The target, a tetratricopeptide repeat protein from Ensifer: MRQVLEKLLQDGKDDALLRFTLGSICLQEADFDTALAHVERAIAFDPDYSAAWKLRGAILLKLGRHQEAIQVWREGRTVAERKGDLQAAKEIGVFLKRLERQCLAANGNE

The starting binder, a nanobody (VHH) numbered sequentially along its chain: QVQLVESGGGLVQAGGSLRLSCAASGSISAILLSGWYRQAPGKQRELVAAIFVRGVVFYADSVKGRFTLSRDNAKNTVYLQMNSLKPEDTAVYYCNVLSDDLYWGQGTQVTVSS

Here is the predicted structure of the unmutated complex.
């Protein structure tokens, strides 16, 4: 499936949804750097794309870039709240709380 | 979490038709891609057809003009209509869905006799 989506991109069908979908499938294939580049483009096309913010943090977590994932999910939660996407805001909040707790435990502060 | 239920496989003579269906159930997130792969004995699994959430459909060159992929969003079901079947189409056919995760069906056998 990835190759077919990449063909669409080569044909000039570039938009937020295509980039988000490419980010999602690259994540599932463990191609995390490529996944991150795609999801960042999705957000550039549509900064209010709550699912893309959630995905960006998940990719950063897979890359081990935990402080960046925290920052992205904080911003993503704000975007979701402002747009009224309360379910996305709640989901991002759960992920953020879990990761913040893990980072505190790793630093010995908890 | 998505659970996939496949149906419609079987034995058919060359030139015949089959219709595969794959129903997605459970805690259904937005489906981004769905479609069918197939795997013949001793071969790698290959993409047969896929539909992107916007309705753009992709076909492998070997099935273009013979197979039709369609989707019923109300039932979260994707269909593969397989016409003019050839012995080379003999394989296990797998449903595949990308949503919050990548899900695979258990597979359904399609056997095309000459």

The site was a mostly greasy patch on the target's first helices, along with the loop residues M1 and D15. The binder's Y37, L47, A50 and N96 surrounded the target's M1, with Y37 hydrogen-bonding to its backbone. CDR1 and CDR2 covered much of the helical surface, while CDR3 reached the target's S24, I25 and Q28.

Every structure and binding effect described here was computed, not measured. All changes were made in the binder, each trial starting from the running best.

The first trial was L33F+G35S, and the predicted verdict was an impaired binder. In CDR1, L33 had rested against the target's M1, L5 and T21, while G35 just grazed M1. The variant had no reliable pose. Both changes added bulk near M1, so crowding was a plausible cause.

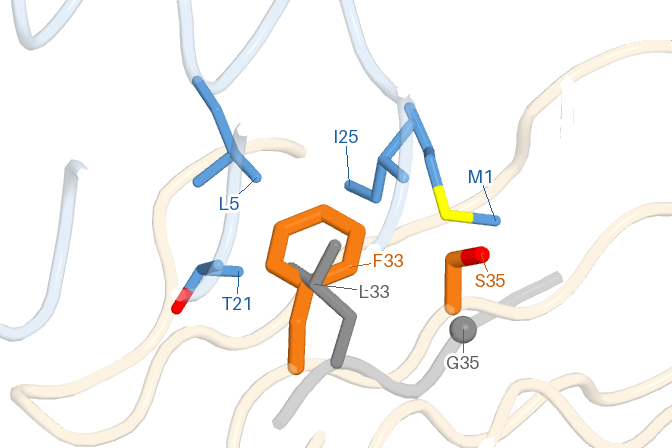
L33F+G35S near the target's M1, L5, T21 and I25, with old side chains in gray, new ones in orange and target residues in blue. The close-ups each come from a single predicted structure, whose polar contacts are dashed; the discussion ignores those that don't recur across predictions.

Next, S34E+N96W was predicted to be severely detrimental. S34 in CDR1 had brushed the target's M1, and N96 in CDR3 had sat against it. No convincing pose emerged, perhaps because a charge and a large ring were awkward additions beside a tucked-in methionine.

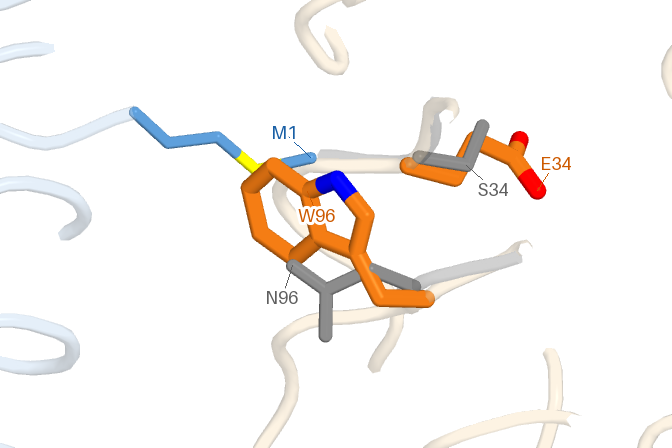
S34E+N96W laid onto the earlier design's pose, beside the target's M1.

Carrying F52Y+R54P, the binder was expected to attach more firmly, and this became the running best. In CDR2, Y52 kept the phenylalanine's contacts with the target's L5, L17, L18 and T21, reached L8 and gained a hydrogen bond to the backbone of L18. P54 gave up the arginine's salt bridge to the target's D15 and its contact with L17, which the binder's V53 also let go. The tyrosine's gains may have outweighed those losses, though the pair was tested together.

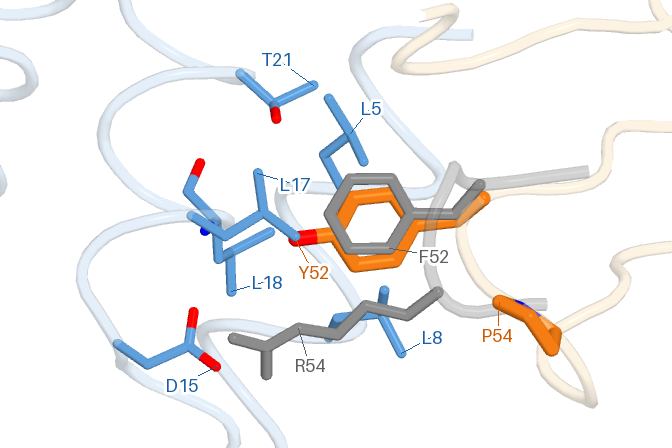
F52Y+R54P with the target's L5, L8, D15, L17, L18 and T21.

With L32V+Y52N, the modelled hold loosened sharply. L32 in CDR1 had lain against the target's F20 and T21, and Y52 among its leucines. The variant found no dependable pose. Both replacements were smaller, and asparagine was polar too, so they probably left greasy surface uncovered.

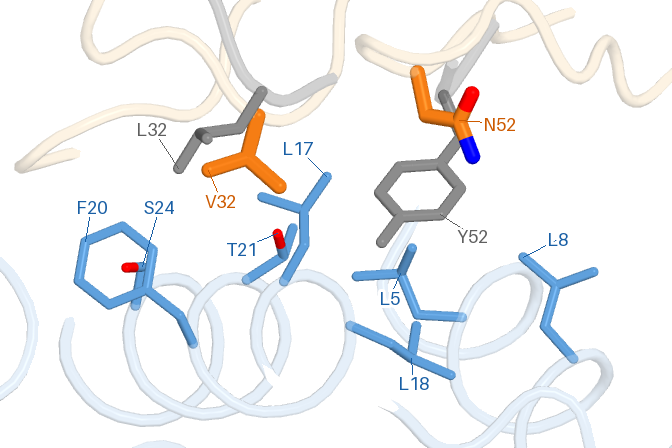
L32V+Y52N laid onto the earlier design's pose, near the target's L5, L8, L17, L18, F20 and T21.

Y52I+N96E greatly reduced predicted binding and left the pose uncertain. Isoleucine kept position 52 hydrophobic but lacked the ring and hydroxyl, while glutamate put a charge where N96 had met the target's M1. Either could have been responsible.

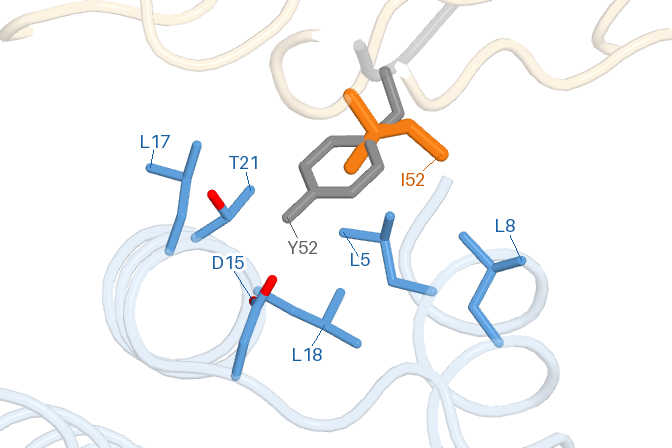
Y52I among the target's L5, L8, L17, L18 and T21.

For L33Y+V56I, the computed verdict was a badly impaired binder. L33 had been touching the target's M1 and L5, and V56 in CDR2 its L8. Neither contact could be followed in the unreliable model. As in the first trial, a ring at position 33 may have been too bulky, but again it came with another change.

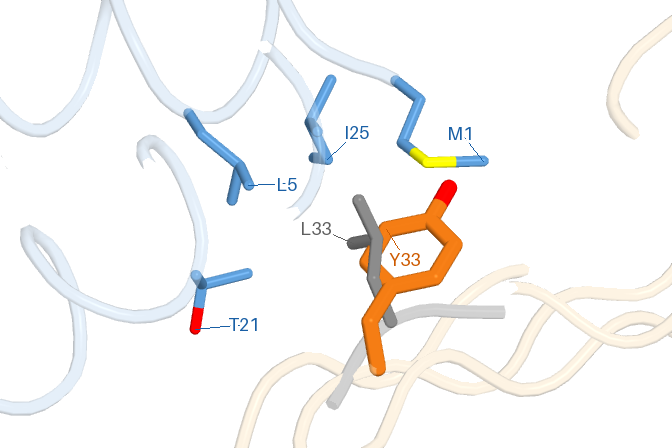
L33Y beside the target's M1, L5, T21 and I25.

L33I alone was predicted to be beneficial and joined the running best. Isoleucine met the target's M1 and L5 just as leucine had, while the binder's A50 lost touch with M1. Those contacts did not explain the gain. Isoleucine branches closer to the backbone at the same size, and that shape may simply have fitted better.

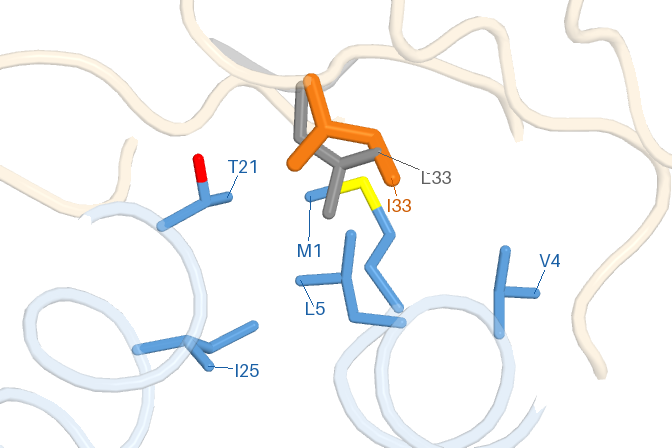
L33I with the target's M1, V4, L5, T21 and I25.

Carrying L102H, the binder was expected to attach far less firmly. The histidine in CDR3 still lay against the target's Q28, but the binder's L98 lost contact with S24. That was little visible change for so large a drop. A flat, more polar ring may have supported the loop less well than leucine.

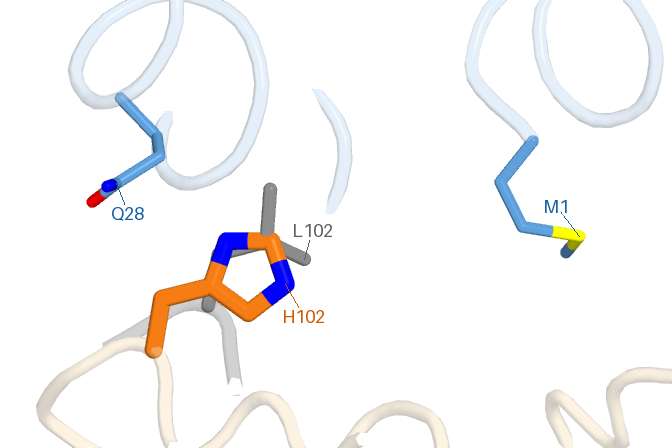
L102H with the target's Q28 and M1.

With L98I+L102H, the predicted hold loosened. I98 kept the target's I25 but not S24, while H102 hydrogen-bonded to S24 and touched I25 and Q28. The binder's L47 picked up the target's V4 and A50 regained M1, but Y52 lost T21. The penalty was milder than for L102H alone, suggesting that I98 helped accommodate the histidine, although the original leucines still did better.

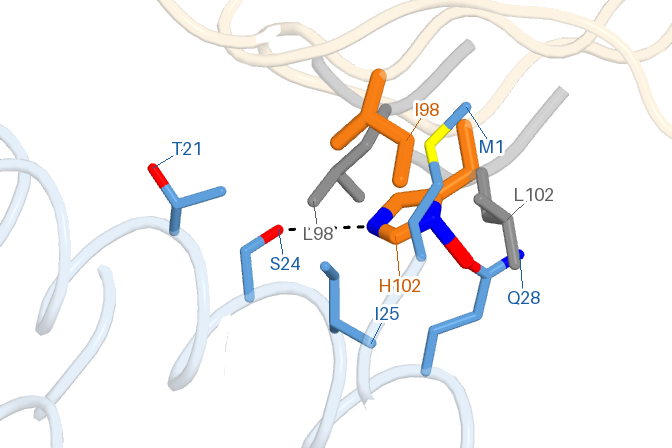
L98I+L102H near the target's T21, S24, I25 and Q28.

V57I left computed binding about the same and was not kept. Neither side chain at this CDR2 position made lasting contact with the target, so the extra carbon presumably had little to act on.

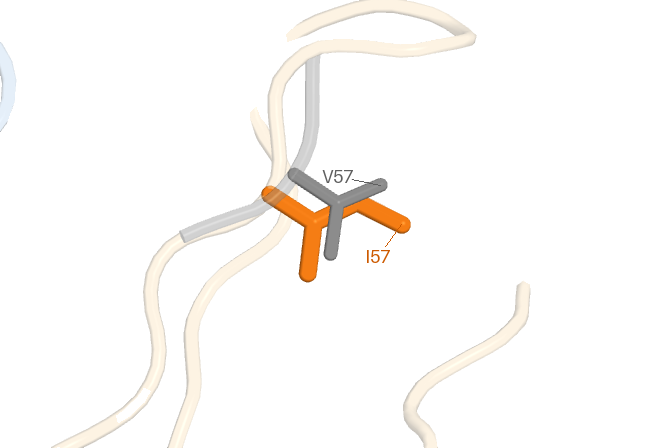
V57I, with no target residue close enough to be drawn.

The prediction for L32M+V53S was a much poorer binder, with no trustworthy pose. Flexible methionine replaced the leucine on the target's F20 and T21, and polar serine replaced a CDR2 valine that only skimmed L17. L32 had the more substantial contact to lose, making it the likelier suspect.

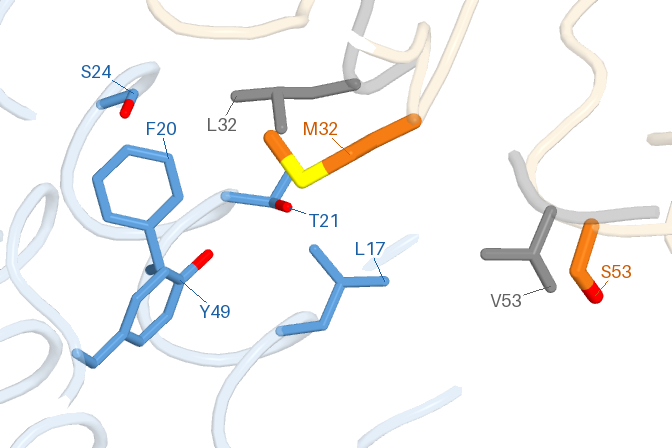
L32M+V53S near the target's L17, F20, T21 and S24.

Y52E+F58L came out as strongly detrimental in the modelling. It removed the CDR2 rings that had covered the target's leucine cluster and V4, and the binder no longer settled into a clear position. A carboxylate among leucines was probably costly, which left the effect of L58 unknown.

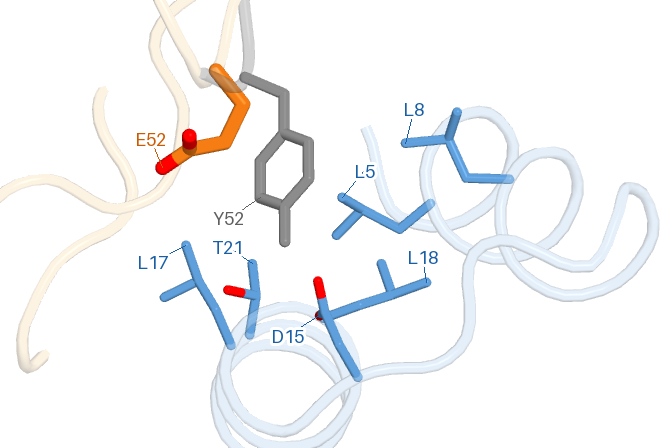
Y52E laid onto the earlier design's pose, among the target's L5, L8, L17, L18 and T21.

Carrying G35I+D101N, the binder was predicted to attach much more weakly, and its pose was unresolved. G35 had made only glancing contact with the target's M1, as had D101 in CDR3 with Q28. Glycine may have mattered for the room it left beside M1, an idea consistent with the earlier trial containing G35S.

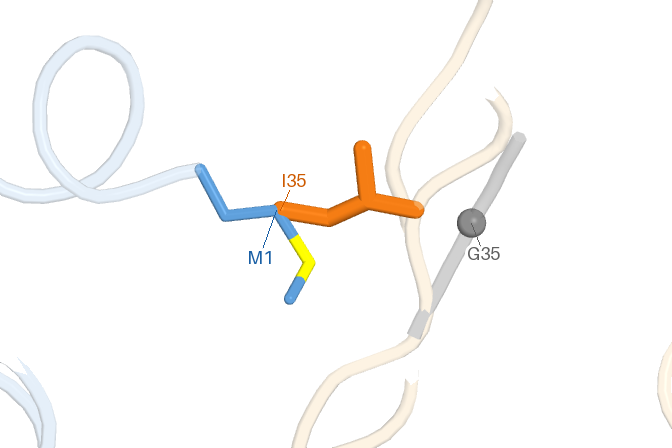
G35I laid onto the earlier design's pose, beside the target's M1.

With L32I, the modelled hold loosened drastically. The leucine's fit against the target's F20 and T21 gave way to no reliable pose at all. Size and greasiness were unchanged, so this position appeared to need leucine's particular shape, in keeping with the valine and methionine trials. The same swap had helped just one residue along.

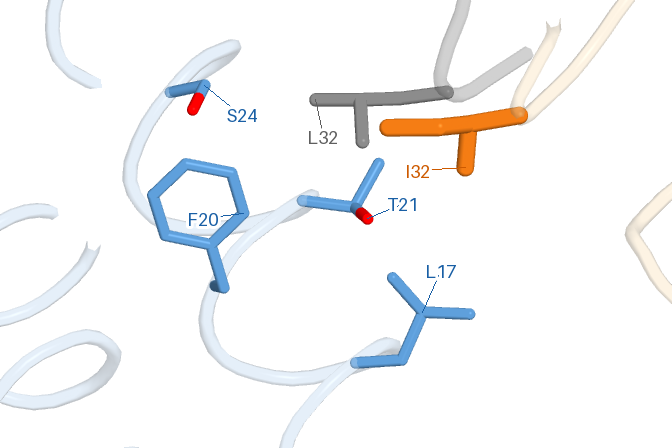
L32I near the target's L17, F20, T21 and S24.

I33V+N96V reduced predicted binding. V33 still touched the target's M1 and L5, and V96 still touched M1. The binder's D101 gained a hydrogen bond to the target's Q28, but framework residue Y37 no longer packed against M1. The methionine may have been held less snugly, though the loss could not be assigned to either valine.

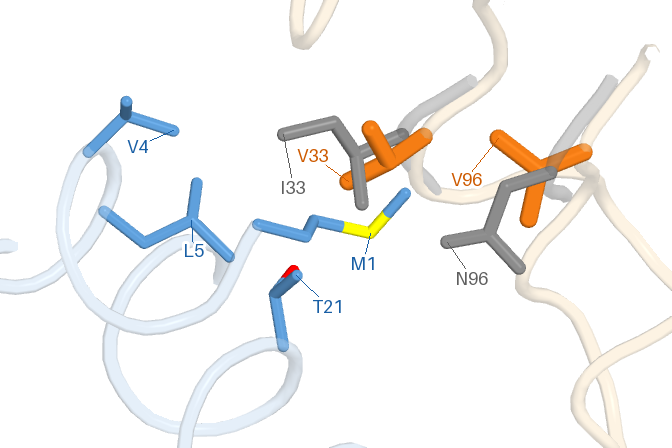
I33V+N96V with the target's M1, V4, L5 and T21.

For Y52M+F58M, the computed verdict was a severely weakened binder without a convincing pose. Methionines could offer greasy surface to the target's leucines and V4, but they lacked the rings' rigid faces and Y52's hydrogen bond to the L18 backbone. Hydrophobicity alone did not seem to be enough.

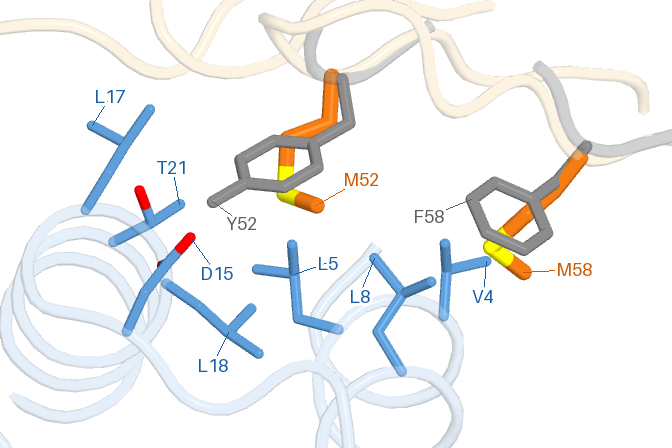
Y52M+F58M laid onto the earlier design's pose, near the target's V4, L5, L8, L17, L18 and T21.

P54R+F58Y was predicted to be beneficial and became the running best. Restoring R54 brought back the salt bridge to the target's D15 and the contact with L17, while Y58 lay against V4 as phenylalanine had. The binder's I33 gained the target's V4, A50 regained M1 and V53 regained L17, although Y52 lost L17. The recovered charge pair was a plausible source of the gain, but neither change was tested alone.

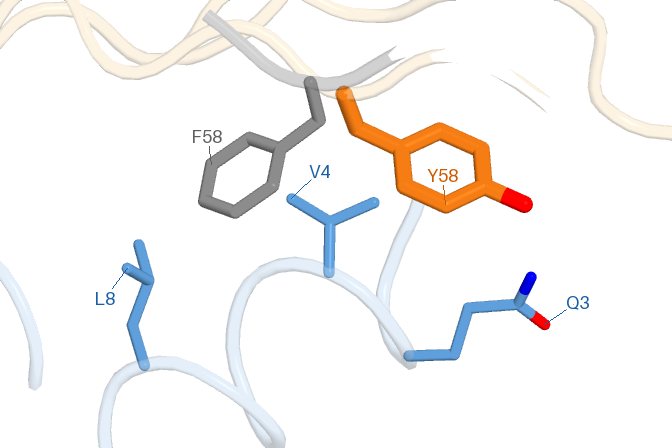
F58Y beside the target's Q3, V4 and L8.

Carrying I33M+A50W, the binder was expected to attach far less firmly. I33 had nestled against the target's M1, V4 and L5, and little A50 in CDR2 had bordered M1. No dependable pose remained, possibly because tryptophan took up the space that M1 needed.

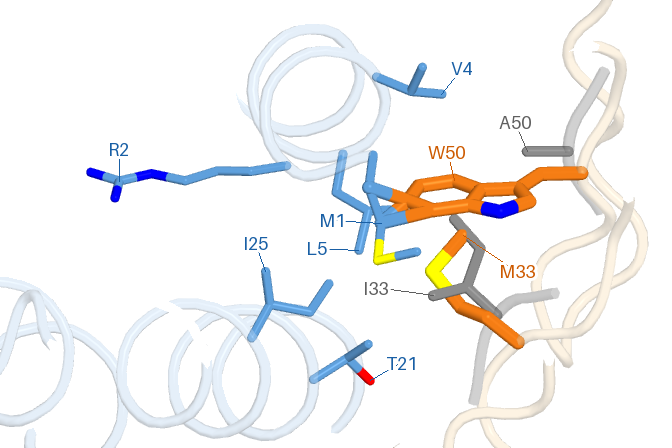
I33M+A50W near the target's M1, V4, L5 and T21.

With Y52R, the predicted hold loosened greatly and the pose became unreliable. The tyrosine had covered the target's L5, L8, L18 and T21 and hydrogen-bonded to the L18 backbone. Arginine could also donate hydrogen bonds, but it was charged and flexible. Together with the other replacements here, this suggested that the leucine cluster favored an aromatic ring.

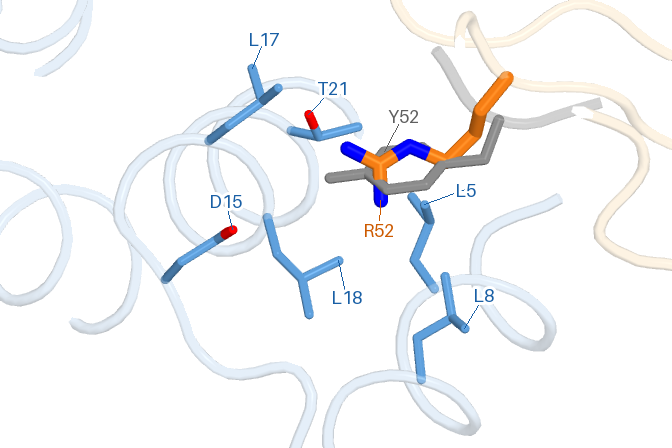
Y52R laid onto the earlier design's pose, among the target's L5, L8, L17, L18 and T21.

The best design overall carried L33I+F52Y+F58Y, with R54 back as it began. It was predicted to bind far better than the start, with a confidently modelled interface.

Its sequence: QVQLVESGGGLVQAGGSLRLSCAASGSISAILISGWYRQAPGKQRELVAAIYVRGVVYYADSVKGRFTLSRDNAKNTVYLQMNSLKPEDTAVYYCNVLSDDLYWGQGTQVTVSS

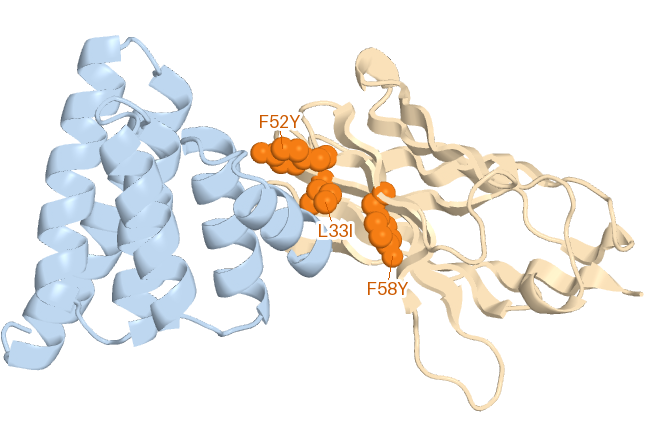
The final complex, with the target in pale blue, the binder in pale orange and side chains that differ from the start as orange spheres.

Against this target, the predictions favored closely fitted hydrophobic side chains with a few well-placed polar groups. The binder did best with tyrosine at 52, covering the target's leucines and bonding to the L18 backbone. It preferred leucine at 32 against the target's F20 and T21, and isoleucine at 33 against M1, V4 and L5. Arginine at 54, paired with the target's D15, and tyrosine at 58, over V4, were favored together. In CDR3, leucines at 98 and 102 suited the target's S24, I25 and Q28, with the binder's D101 hydrogen-bonding to Q28.

The predictions also favored leaving room for the target's M1, with the binder's G35, A50 and N96 kept small and Y37 bonding to its backbone, though that evidence came from paired changes. The things to avoid were bulk or charge around that methionine, non-aromatic residues at 52, histidine at 102 and even conservative substitutions for L32.